# Swapping side chains on an antibody against a HalOD1 domain

The antibody Fv covered a mixed surface on a HalOD1 output domain-containing protein from Halostella: a helical stretch of aromatic and acidic residues, a hydrophobic patch beside it, and an arginine-bearing strand. All structures and binding effects here were computed, not measured.

Target: MTVKRQATNRGRGEDDPDEPASTERARIGDPESYETASAAVVAALAEARNVDPTDLPPLFDWVDPDALDSVVRAATVRFRYAELLVTASADAVVVRDPAD

Starting antibody: VH: QVQLQESGPGLVKPSETLSLTCTVSGYSISSSNLLGWIRQPPGKGLEWIGSINHSGYTSYNPSLKTRVTISVDTSKNQFSLKLSSVTAADTAVYYCARRPLPLVYDNEPFPEYQDIWGQGTMVTVSS VL: QSALTQPPSASGSPGQSVTISCTGTSSDVGSEGYVSWYQQHPGKAPKLMIYEVSKRASGVPDRFSGSKSGNTASLTVSGLQAEDEADYYCSSRNSKGTLVFGGGTKLTVL

Here is the predicted structure of the unmutated complex.
């Protein structure tokens, strides 16, 4: 149902007992296929919330999109979007529920 | 230490434009943050007016959107509010505020959230 | 008019606990998950106490706590002290990104 070909980087299974309490809600496995890291993040958030991207609150309320687009080219970064945690890098965008 | 200070005329005539400036010190508004205006009529609650980031992206309260413009001037470390066609209902204490938008490296903890407000400036619409 | 409903007043004696409710809808308190609480003393700017439903802002004592269930958020102030007498406002973002506030609750310490 989800984009399985792009989400191939989930090395640990969905039933891994050692995984923290946080739950992976969505993953974009090839964020470079999007125009910007911000666009990949919006796609991941829309998947995580099971909504159309246009129904999401604006990304700039939660993260500076220009900073995100610039930094992710060289680093793995994290930020909060509402109650969700987003991890973004050139290799993947992952959206999780927080562990606590 | 980060400080926000509102400035502008305290008295505005009906039908004219209310214009305020927020000066930020101790922190560059070119950095990642969300800047906002909130107002409070005397004896009443808080109402969000709108927000802006350093790139000029804006979001406005739908009830005010047709009359409000928020702008940023990164070279002066300031952002501003213009509210057109004012009436007595626009009499309020006006606050500017800053919310950081943390973006951290994967192995670093999130910083504690800091929401910084100005002291507020009273604007009276005389009728 | 406020989009979030708070009781207009609340009270307690020193040392007691008081809970202030903030009721919204599935499109704000219930959906975004982000609720903040502000304390405002007379003549002063609001001060952030709680963000992200339950996280305390810097310097806020642990006797202030927040929680949420469904469309209702709660601020609990335990071990009431005289300086806790103030107005308290909740806020959330609705599904369009609009920041909405509750009408405020005047907390009196008896």
């Amino acid at each position: 149902m989800t984009v399985k070909r792009q989400a191939t980087n989930r090395g640990r299974g969905e039933d891994d007992p050692d995984e923290p309490a946080s739950t992976e809600r969505a993953r974009i496995g090839d964020p470079e296929s999007y125009e910007t890291a911000s666009a990949a993040v919006v796609a991941a958030l829309a998947e995580a919330r099971n909504v159309d991207p246009t129904d999401l609150p604006p990304l700039f309320d939660w993260v500076d999109p220009d900073a995100l687009d610039s930094v992710v080219r060289a680093a793995t970064v994290r930020f909060r979007y509402a109650e969700l945690l987003v991890t973004a890098s050139a290799d993947a965008v992952v959206v999780r529920d927080p562990a606590d | 230490q980060v400080q926000l200070q509102e400035s502008g005329p305290g008295l505005v005539k009906p039908s004219e434009t209310l214009s305020l400036t927020c000066t930020v010190s101790g922190y560059s508004i070119s950095s990642s943050n969300l800047l906002g205006w909130i107002r409070q009529p005397p004896g009443k609650g808080l109402e969000w007016i709108g927000s802006i980031n350093h790139s000029g992206y804006t979001s406005y309260n739908p009830s005010l959107k047709t009359r409000v413009t928020i702008s940023v001037d990164t070279s002066k470390n300031q952002f501003s509010l213009k509210l057109s066609s004012v009436t007595a209902a626009d009499t309020a204490v006006y606050y500017c505020a800053r919310r950081p938008l943390p973006l951290v490296y994967d192995n670093e903890p999130f910083p504690e959230y800091q929401d910084i407000w100005g002291q507020g400036t009273m604007v009276t619409v005389s009728s | 008019q406020s989009a979030l409903t708070q009781p207009p007043s609340a009270s307690g004696s020193p040392g007691q606990s008081v809970t202030i409710s903030c009721t919204g809808t599935s499109s704000d308190v219930g959906s975004e998950g982000y609720v903040s609480w502000y304390q405002q003393h007379p003549g002063k700017a609001p001060k952030l106490m709680i963000y992200e439903v339950s996280k305390r802002a810097s310097g806020v004592p642990d006797r202030f706590s927040g929680s949420k269930s469904g469309n209702t958020a709660s601020l609990t102030v335990s071990g009431l002290q005289a300086e806790d007498e103030a107005d308290y406002y909740c806020s959330s973002r609705n599904s369009k990104g609009t920041l909405v506030f509750g009408g405020g609750t005047k907390l009196t310490v008896l």

Numbering is sequential along each chain. Antibody residues carry VH or VL; all others are the target's. Each candidate was built on and compared with the parent, the best design up to that point.

## VH p.Asn53Trp

VH Asn53, in CDR-H2, only grazed Phe60 and Pro65. When tryptophan was tried, modelled binding dropped. The indole hydrogen-bonded to the Phe60 backbone and lay against Val63 and Asp64, but the antibody docked differently, suggesting that the original arrangement had no room for it.

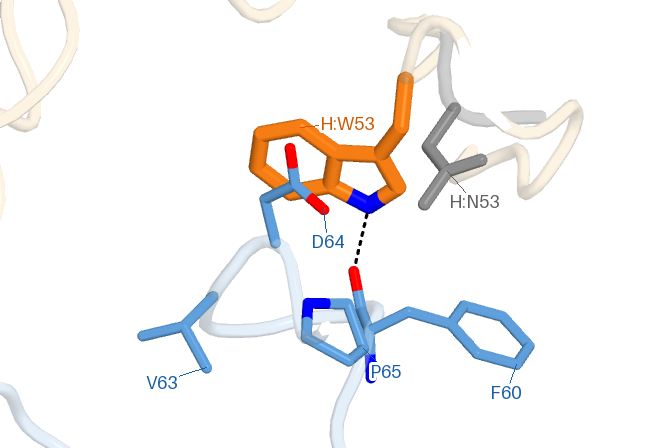
VH p.Asn53Trp near Phe60, Val63, Asp64 and Pro65, with the old side chain gray, the new one orange and target residues blue. In every panel, a dashed line is a polar contact in that particular model; the text counts only contacts that most of the models share.

## VH p.Phe110Tyr

VH Phe110, in CDR-H3, rested on Arg78, Phe79, Arg80 and Leu85. With tyrosine there, binding was predicted to be poorer. The ring lost Phe79, and VH Arg99 left Trp62, though contacts appeared elsewhere. The hydroxyl probably suited this largely nonpolar seat badly.

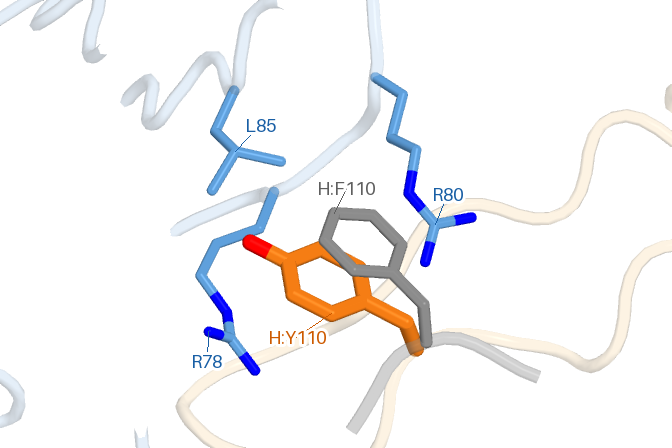
VH p.Phe110Tyr against Arg78, Arg80 and Leu85, with the old binder laid onto the new pose.

## VH p.Leu101Phe

VH Leu101, also in CDR-H3, touched Trp62 and Val63. With phenylalanine, the modelled association seemed to hold. The antibody took a different pose, with the ring on Ala67 and Val71, apparently trading one hydrophobic contact for another. The parent stayed.

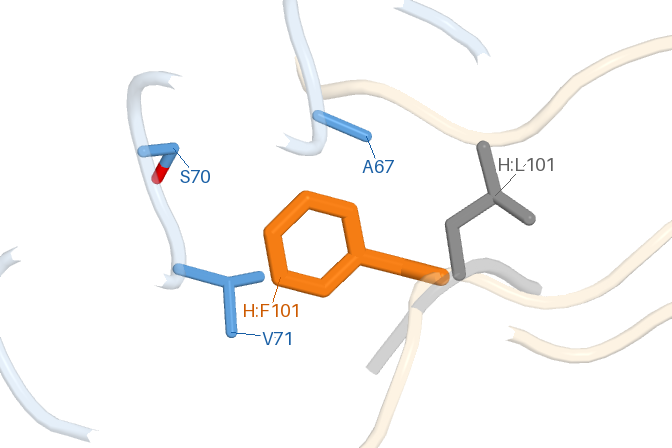
VH p.Leu101Phe near Ala67, Ser70 and Val71, with the old binder laid onto the new pose.

## VH p.Asp106Ala

VH Asp106 lay against Thr76, and its backbone hydrogen-bonded to the Thr76 backbone and to Arg78. The predicted effect of alanine was strongly negative. No reliable docking emerged, so the new contacts are unknown. Alanine retains the backbone groups, so the carboxylate may have been steadying the loop or complementing Arg78.

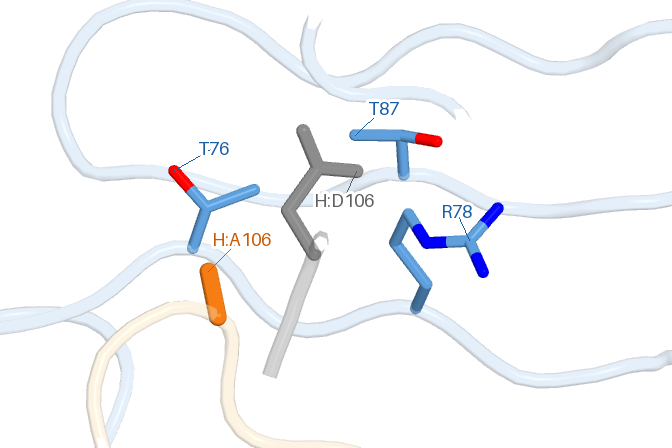
VH p.Asp106Ala beside Thr76, Arg78 and Thr87.

## VH p.Tyr27Asn/VL p.Tyr34Glu

VH Tyr27 had no lasting target contact, while VL Tyr34, in CDR-L1, leaned on Trp62. When both swaps were tried, modelled binding rose, and this candidate became the parent.

VH Asn27 stayed clear of the target and VL Glu34 met Ala82. VH Asp106 gained a salt bridge to Arg78 and VL Glu32 reached Arg49, while VH Ser32 left Asp64 and VH Leu34 left Phe60. Better charge pairing may explain the gain, but neither swap was tested alone.

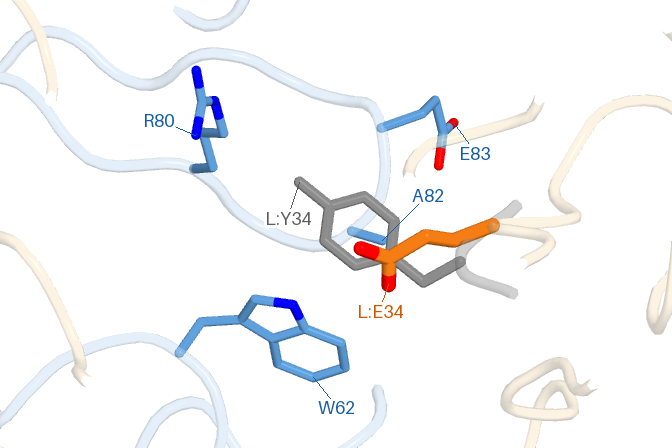
VL p.Tyr34Glu among Trp62, Arg80, Ala82 and Glu83.

## VH p.Leu103Phe/VL p.Glu32Ser

VH Leu103 sat among Val63, Ala67, Leu68, Val77 and Phe79, and VL Glu32 touched Arg49. With both swapped, binding was predicted to be much poorer. The ring exchanged Leu68 for Val71, VL Ser32 lost hold of the target, and VL Glu34 gained a hydrogen bond to Trp62. Phenylalanine may have fitted the patch less deeply, though the lost glutamate could also be responsible.

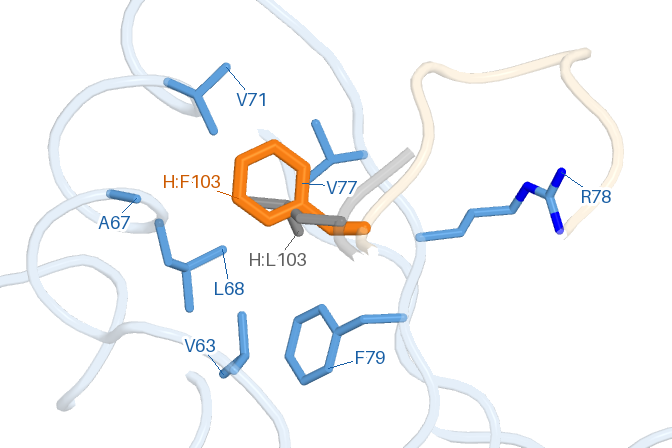
VH p.Leu103Phe among Val63, Ala67, Leu68, Val71, Val77, Arg78 and Phe79.

## VH p.Val104Ala

VH Val104 paired backbone to backbone with Arg78 and also packed against it. With alanine, the modelled association seemed to deteriorate. Both contacts survived, but VH Leu103 lost Ala67 and Leu68, and VH Tyr105 lost Ala75, despite gains elsewhere. Valine's branched side chain favors an extended backbone and probably kept these neighbors in place.

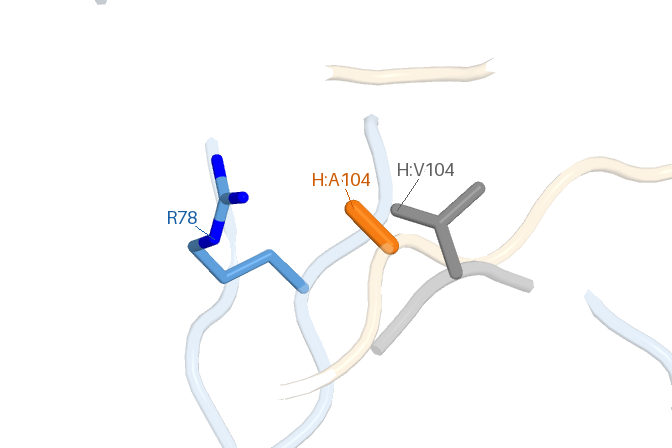
VH p.Val104Ala beside Arg78.

## VH p.Thr58Leu/VH p.Leu101Trp

VH Thr58 skimmed Phe60, and VH Leu101 still touched Trp62 and Val63. The predicted effect of the pair was strongly negative. VH Leu58 remained marginal, whereas VH Trp101 spread from Phe60 to Asp64 and hydrogen-bonded to the Phe60 and Asp61 backbone. These added contacts do not explain the loss; strain from either swap is possible.

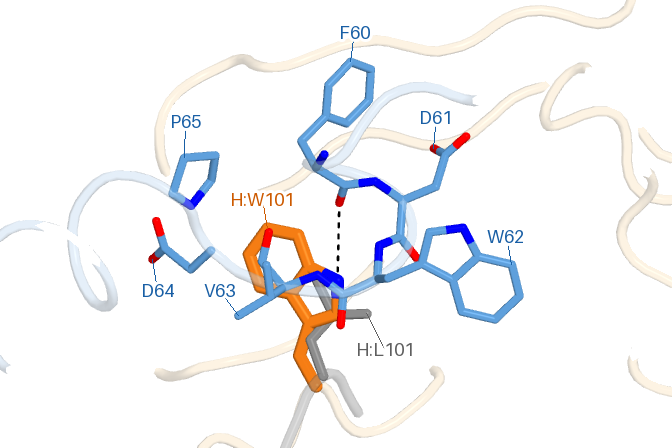
VH p.Leu101Trp along the stretch from Phe60 to Pro65.

## VL p.Gly33Leu

VL Gly33, in CDR-L1, made no persistent contact with the target. When leucine was tried, modelled binding rose, and the swap was carried forward. The new side chain only brushed Glu83, too little to explain the gain. Replacing a flexible glycine may have stiffened the loop.

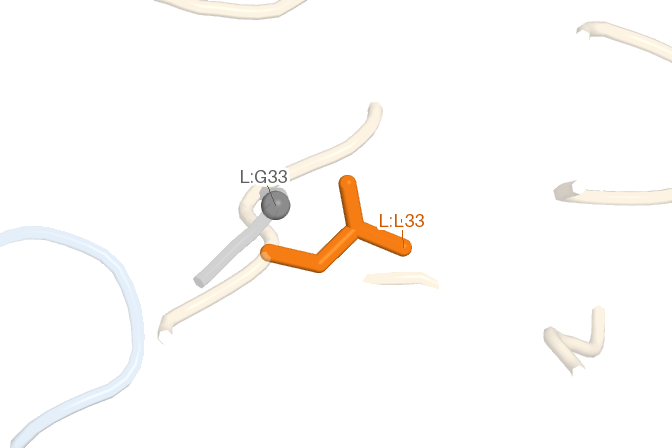
VL p.Gly33Leu, with no target residue close enough to be drawn.

## VH p.Tyr57Phe

VH Tyr57, in CDR-H2, rested on Phe60. Without its hydroxyl, binding was predicted to be comparable, and the parent stayed. The ring kept Phe60, and VL Glu32 formed a salt bridge with Arg49. The hydroxyl appeared dispensable.

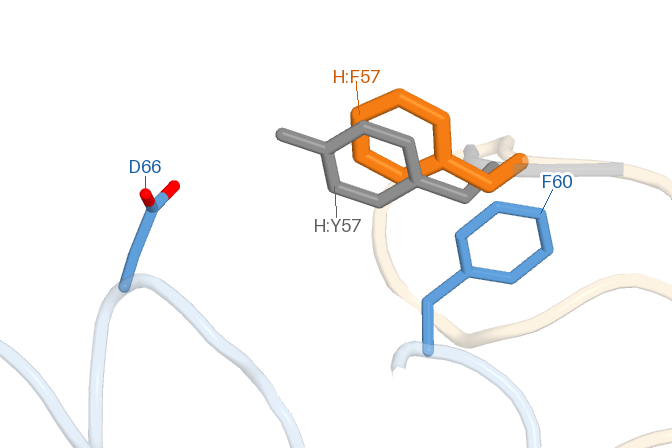
VH p.Tyr57Phe near Phe60 and Asp66.

## VL p.Asn94Asp

VL Asn94, in CDR-L3, lay just within reach of Pro57. With aspartate, the modelled association seemed to hold, and the swap was not kept. The residue remained peripheral, probably too far out for its charge to matter. VH Leu101 picked up Asp61, and the VL Glu32 salt bridge to Arg49 again appeared without a net gain.

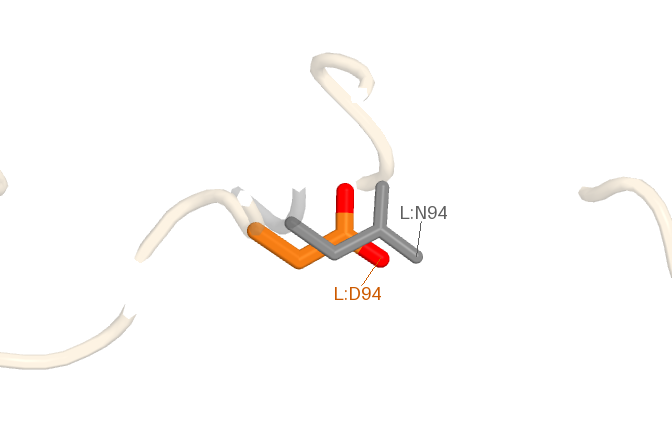
VL p.Asn94Asp, with no target residue near enough to show.

## VH p.Val104Leu

VH Val104 still held Arg78 through both packing and backbone pairing. The predicted effect of leucine was strongly negative. The pairing persisted but the packing went, along with the VH Asp106 salt bridge to Arg78 and a hydrogen bond from VH Ser59 to Asp61. Since smaller and larger residues both fared worse, valine's compact, beta-branched shape was probably what counted.

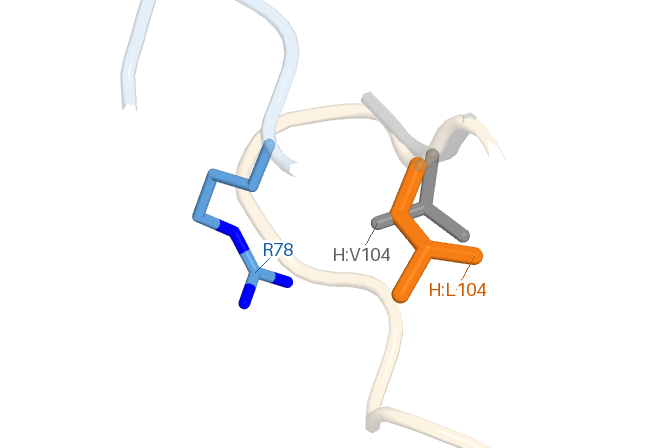
VH p.Val104Leu next to Arg78.

## VH p.Ser59His

VH Ser59, in CDR-H2, hydrogen-bonded to Asp61. When histidine was tried, modelled binding rose, giving a new parent.

The imidazole kept that bond and added packing on Pro58 and Phe60. VH Leu34 and VH Asn53 also closed on Phe60, and VH Ser32 regained Asp64, although contacts from VH His54, VH Arg99 and VH Tyr105 lapsed. A polar ring likely suited a spot where an acid adjoins nonpolar rings.

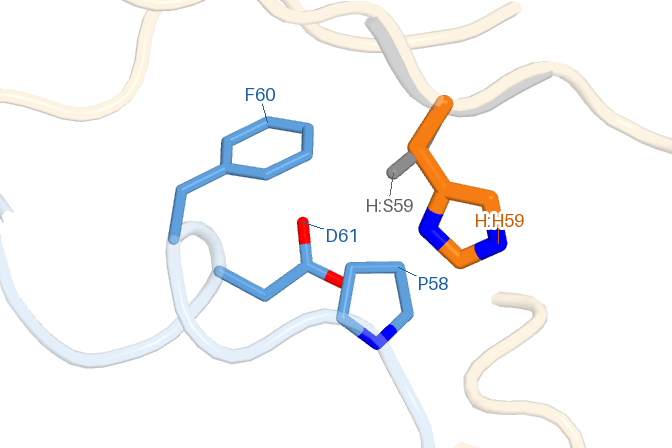
VH p.Ser59His against Pro58, Phe60 and Asp61, with the old binder laid onto the new pose.

## VL p.Gly97Asp

VL Gly97, in CDR-L3, grazed Pro57 and Asp61. With aspartate there, binding was predicted to be poorer. The side chain met Pro57 and Pro58 but put its negative charge near Asp61. Repulsion plausibly explains why VH Leu34 and VH Asn53 left Phe60 and VH Ser32 left Asp64, even as VH His54 and VH Arg99 recovered contacts.

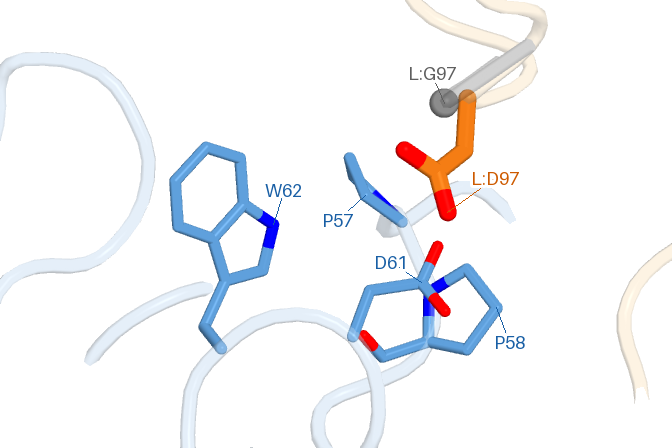
VL p.Gly97Asp near Pro57, Pro58, Asp61 and Trp62.

## VH p.Tyr105Met

VH Tyr105, in CDR-H3, lay on Ala75. With methionine, the modelled association seemed to hold, leaving the parent in place. Methionine covered the same residue, so this contact apparently did not need an aromatic ring.

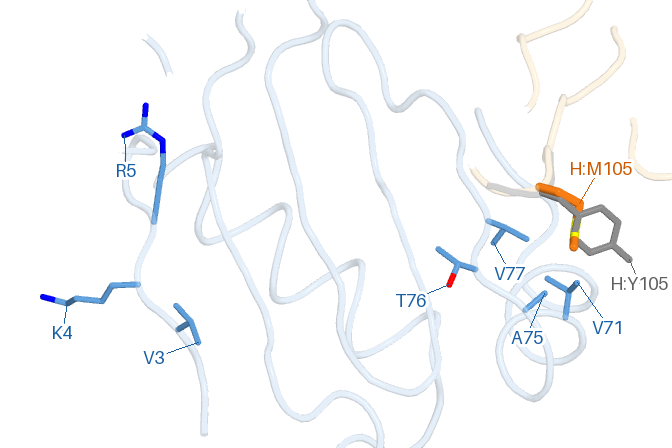
VH p.Tyr105Met near Val71, Ala75, Thr76 and Val77, and the N-terminal Val3, Lys4 and Arg5.

## VH p.Ser32Gly/VH p.Leu101Phe

VH Ser32 hydrogen-bonded to Asp64, and VH Leu101 touched Asp61, Trp62 and Val63. The predicted effect of the pair was negative. Glycine lost the bond, the ring traded Asp61 for Asp64, and the pose shifted, taking VH Asn53 off Phe60 and VH Leu103 off Ala67. Phenylalanine alone had been neutral, which casts suspicion on the glycine, but that was in an earlier parent.

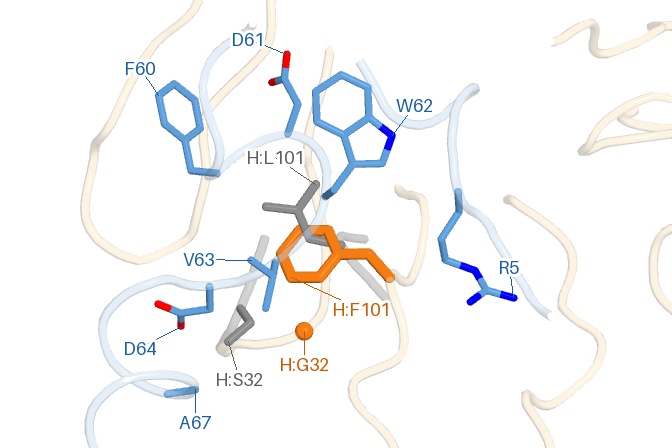
VH p.Leu101Phe, from the pair with VH p.Ser32Gly, near Arg5, Phe60 to Asp64, and Ala67.

## VL p.Ser95Gly

VL Ser95, in CDR-L3, made glancing contact with Asp55 and Pro57. When glycine was tried, modelled binding held steady, and the parent stayed. The pose shifted and only the faint Pro57 contact remained, suggesting that the serine had contributed little.

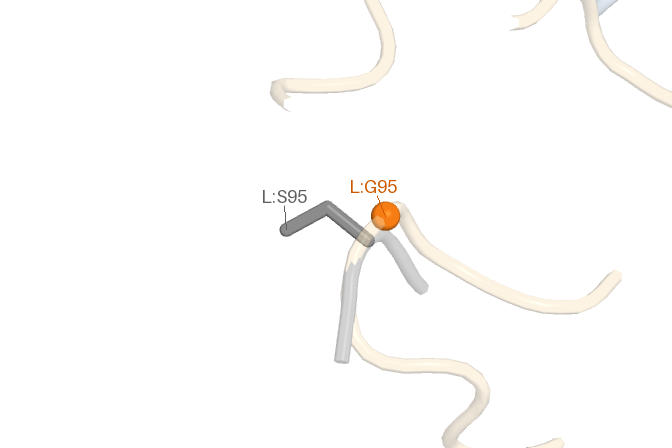
VL p.Ser95Gly, with no target residue within drawing distance.

## The resulting design

The best design carried VH p.Tyr27Asn/VH p.Ser59His/VL p.Gly33Leu/VL p.Tyr34Glu. It was predicted to bind far better than the start, with a confidently modelled interface.

Final antibody: VH: QVQLQESGPGLVKPSETLSLTCTVSGNSISSSNLLGWIRQPPGKGLEWIGSINHSGYTHYNPSLKTRVTISVDTSKNQFSLKLSSVTAADTAVYYCARRPLPLVYDNEPFPEYQDIWGQGTMVTVSS VL: QSALTQPPSASGSPGQSVTISCTGTSSDVGSELEVSWYQQHPGKAPKLMIYEVSKRASGVPDRFSGSKSGNTASLTVSGLQAEDEADYYCSSRNSKGTLVFGGGTKLTVL

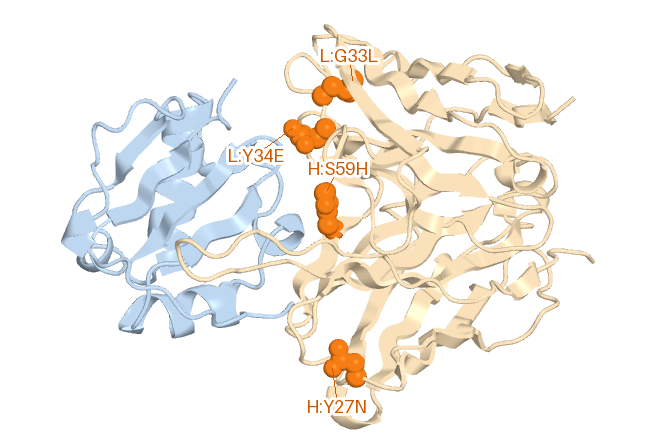
The whole final complex, with the target pale blue, the binder pale orange and side chains that differ from the start as orange spheres.

## What this target wants

Along the target's strand, the predictions favored a closely fitted CDR-H3: valine at VH 104 pairing with Arg78, aspartate at VH 106 engaging Thr76 and Arg78, and phenylalanine at VH 110 over Phe79 and Leu85. Leucine at VH 103 filled the adjoining hydrophobic patch, and its replacement was tested only in a pair.

On the helical side, they favored rings around Phe60 and polar partners for the acids. Histidine at VH 59 supplied both, and either tyrosine or phenylalanine served at VH 57. Salt bridges from VL Arg93 to Asp61 and VL Glu52 to Arg80 appeared in both the first and final models but were never probed. Leucine at VL 33 was preferred to glycine, perhaps for loop shape, while VH 105, VL 94 and VL 95 tolerated the swaps tried.

The predictions argued against an acid beside Asp61, tryptophan at VH 53, a hydroxyl at VH 110, resizing VH 104 and removing the VH 106 carboxylate. Larger rings at VH 101 never helped, and extra contacts alone were a poor guide to predicted binding.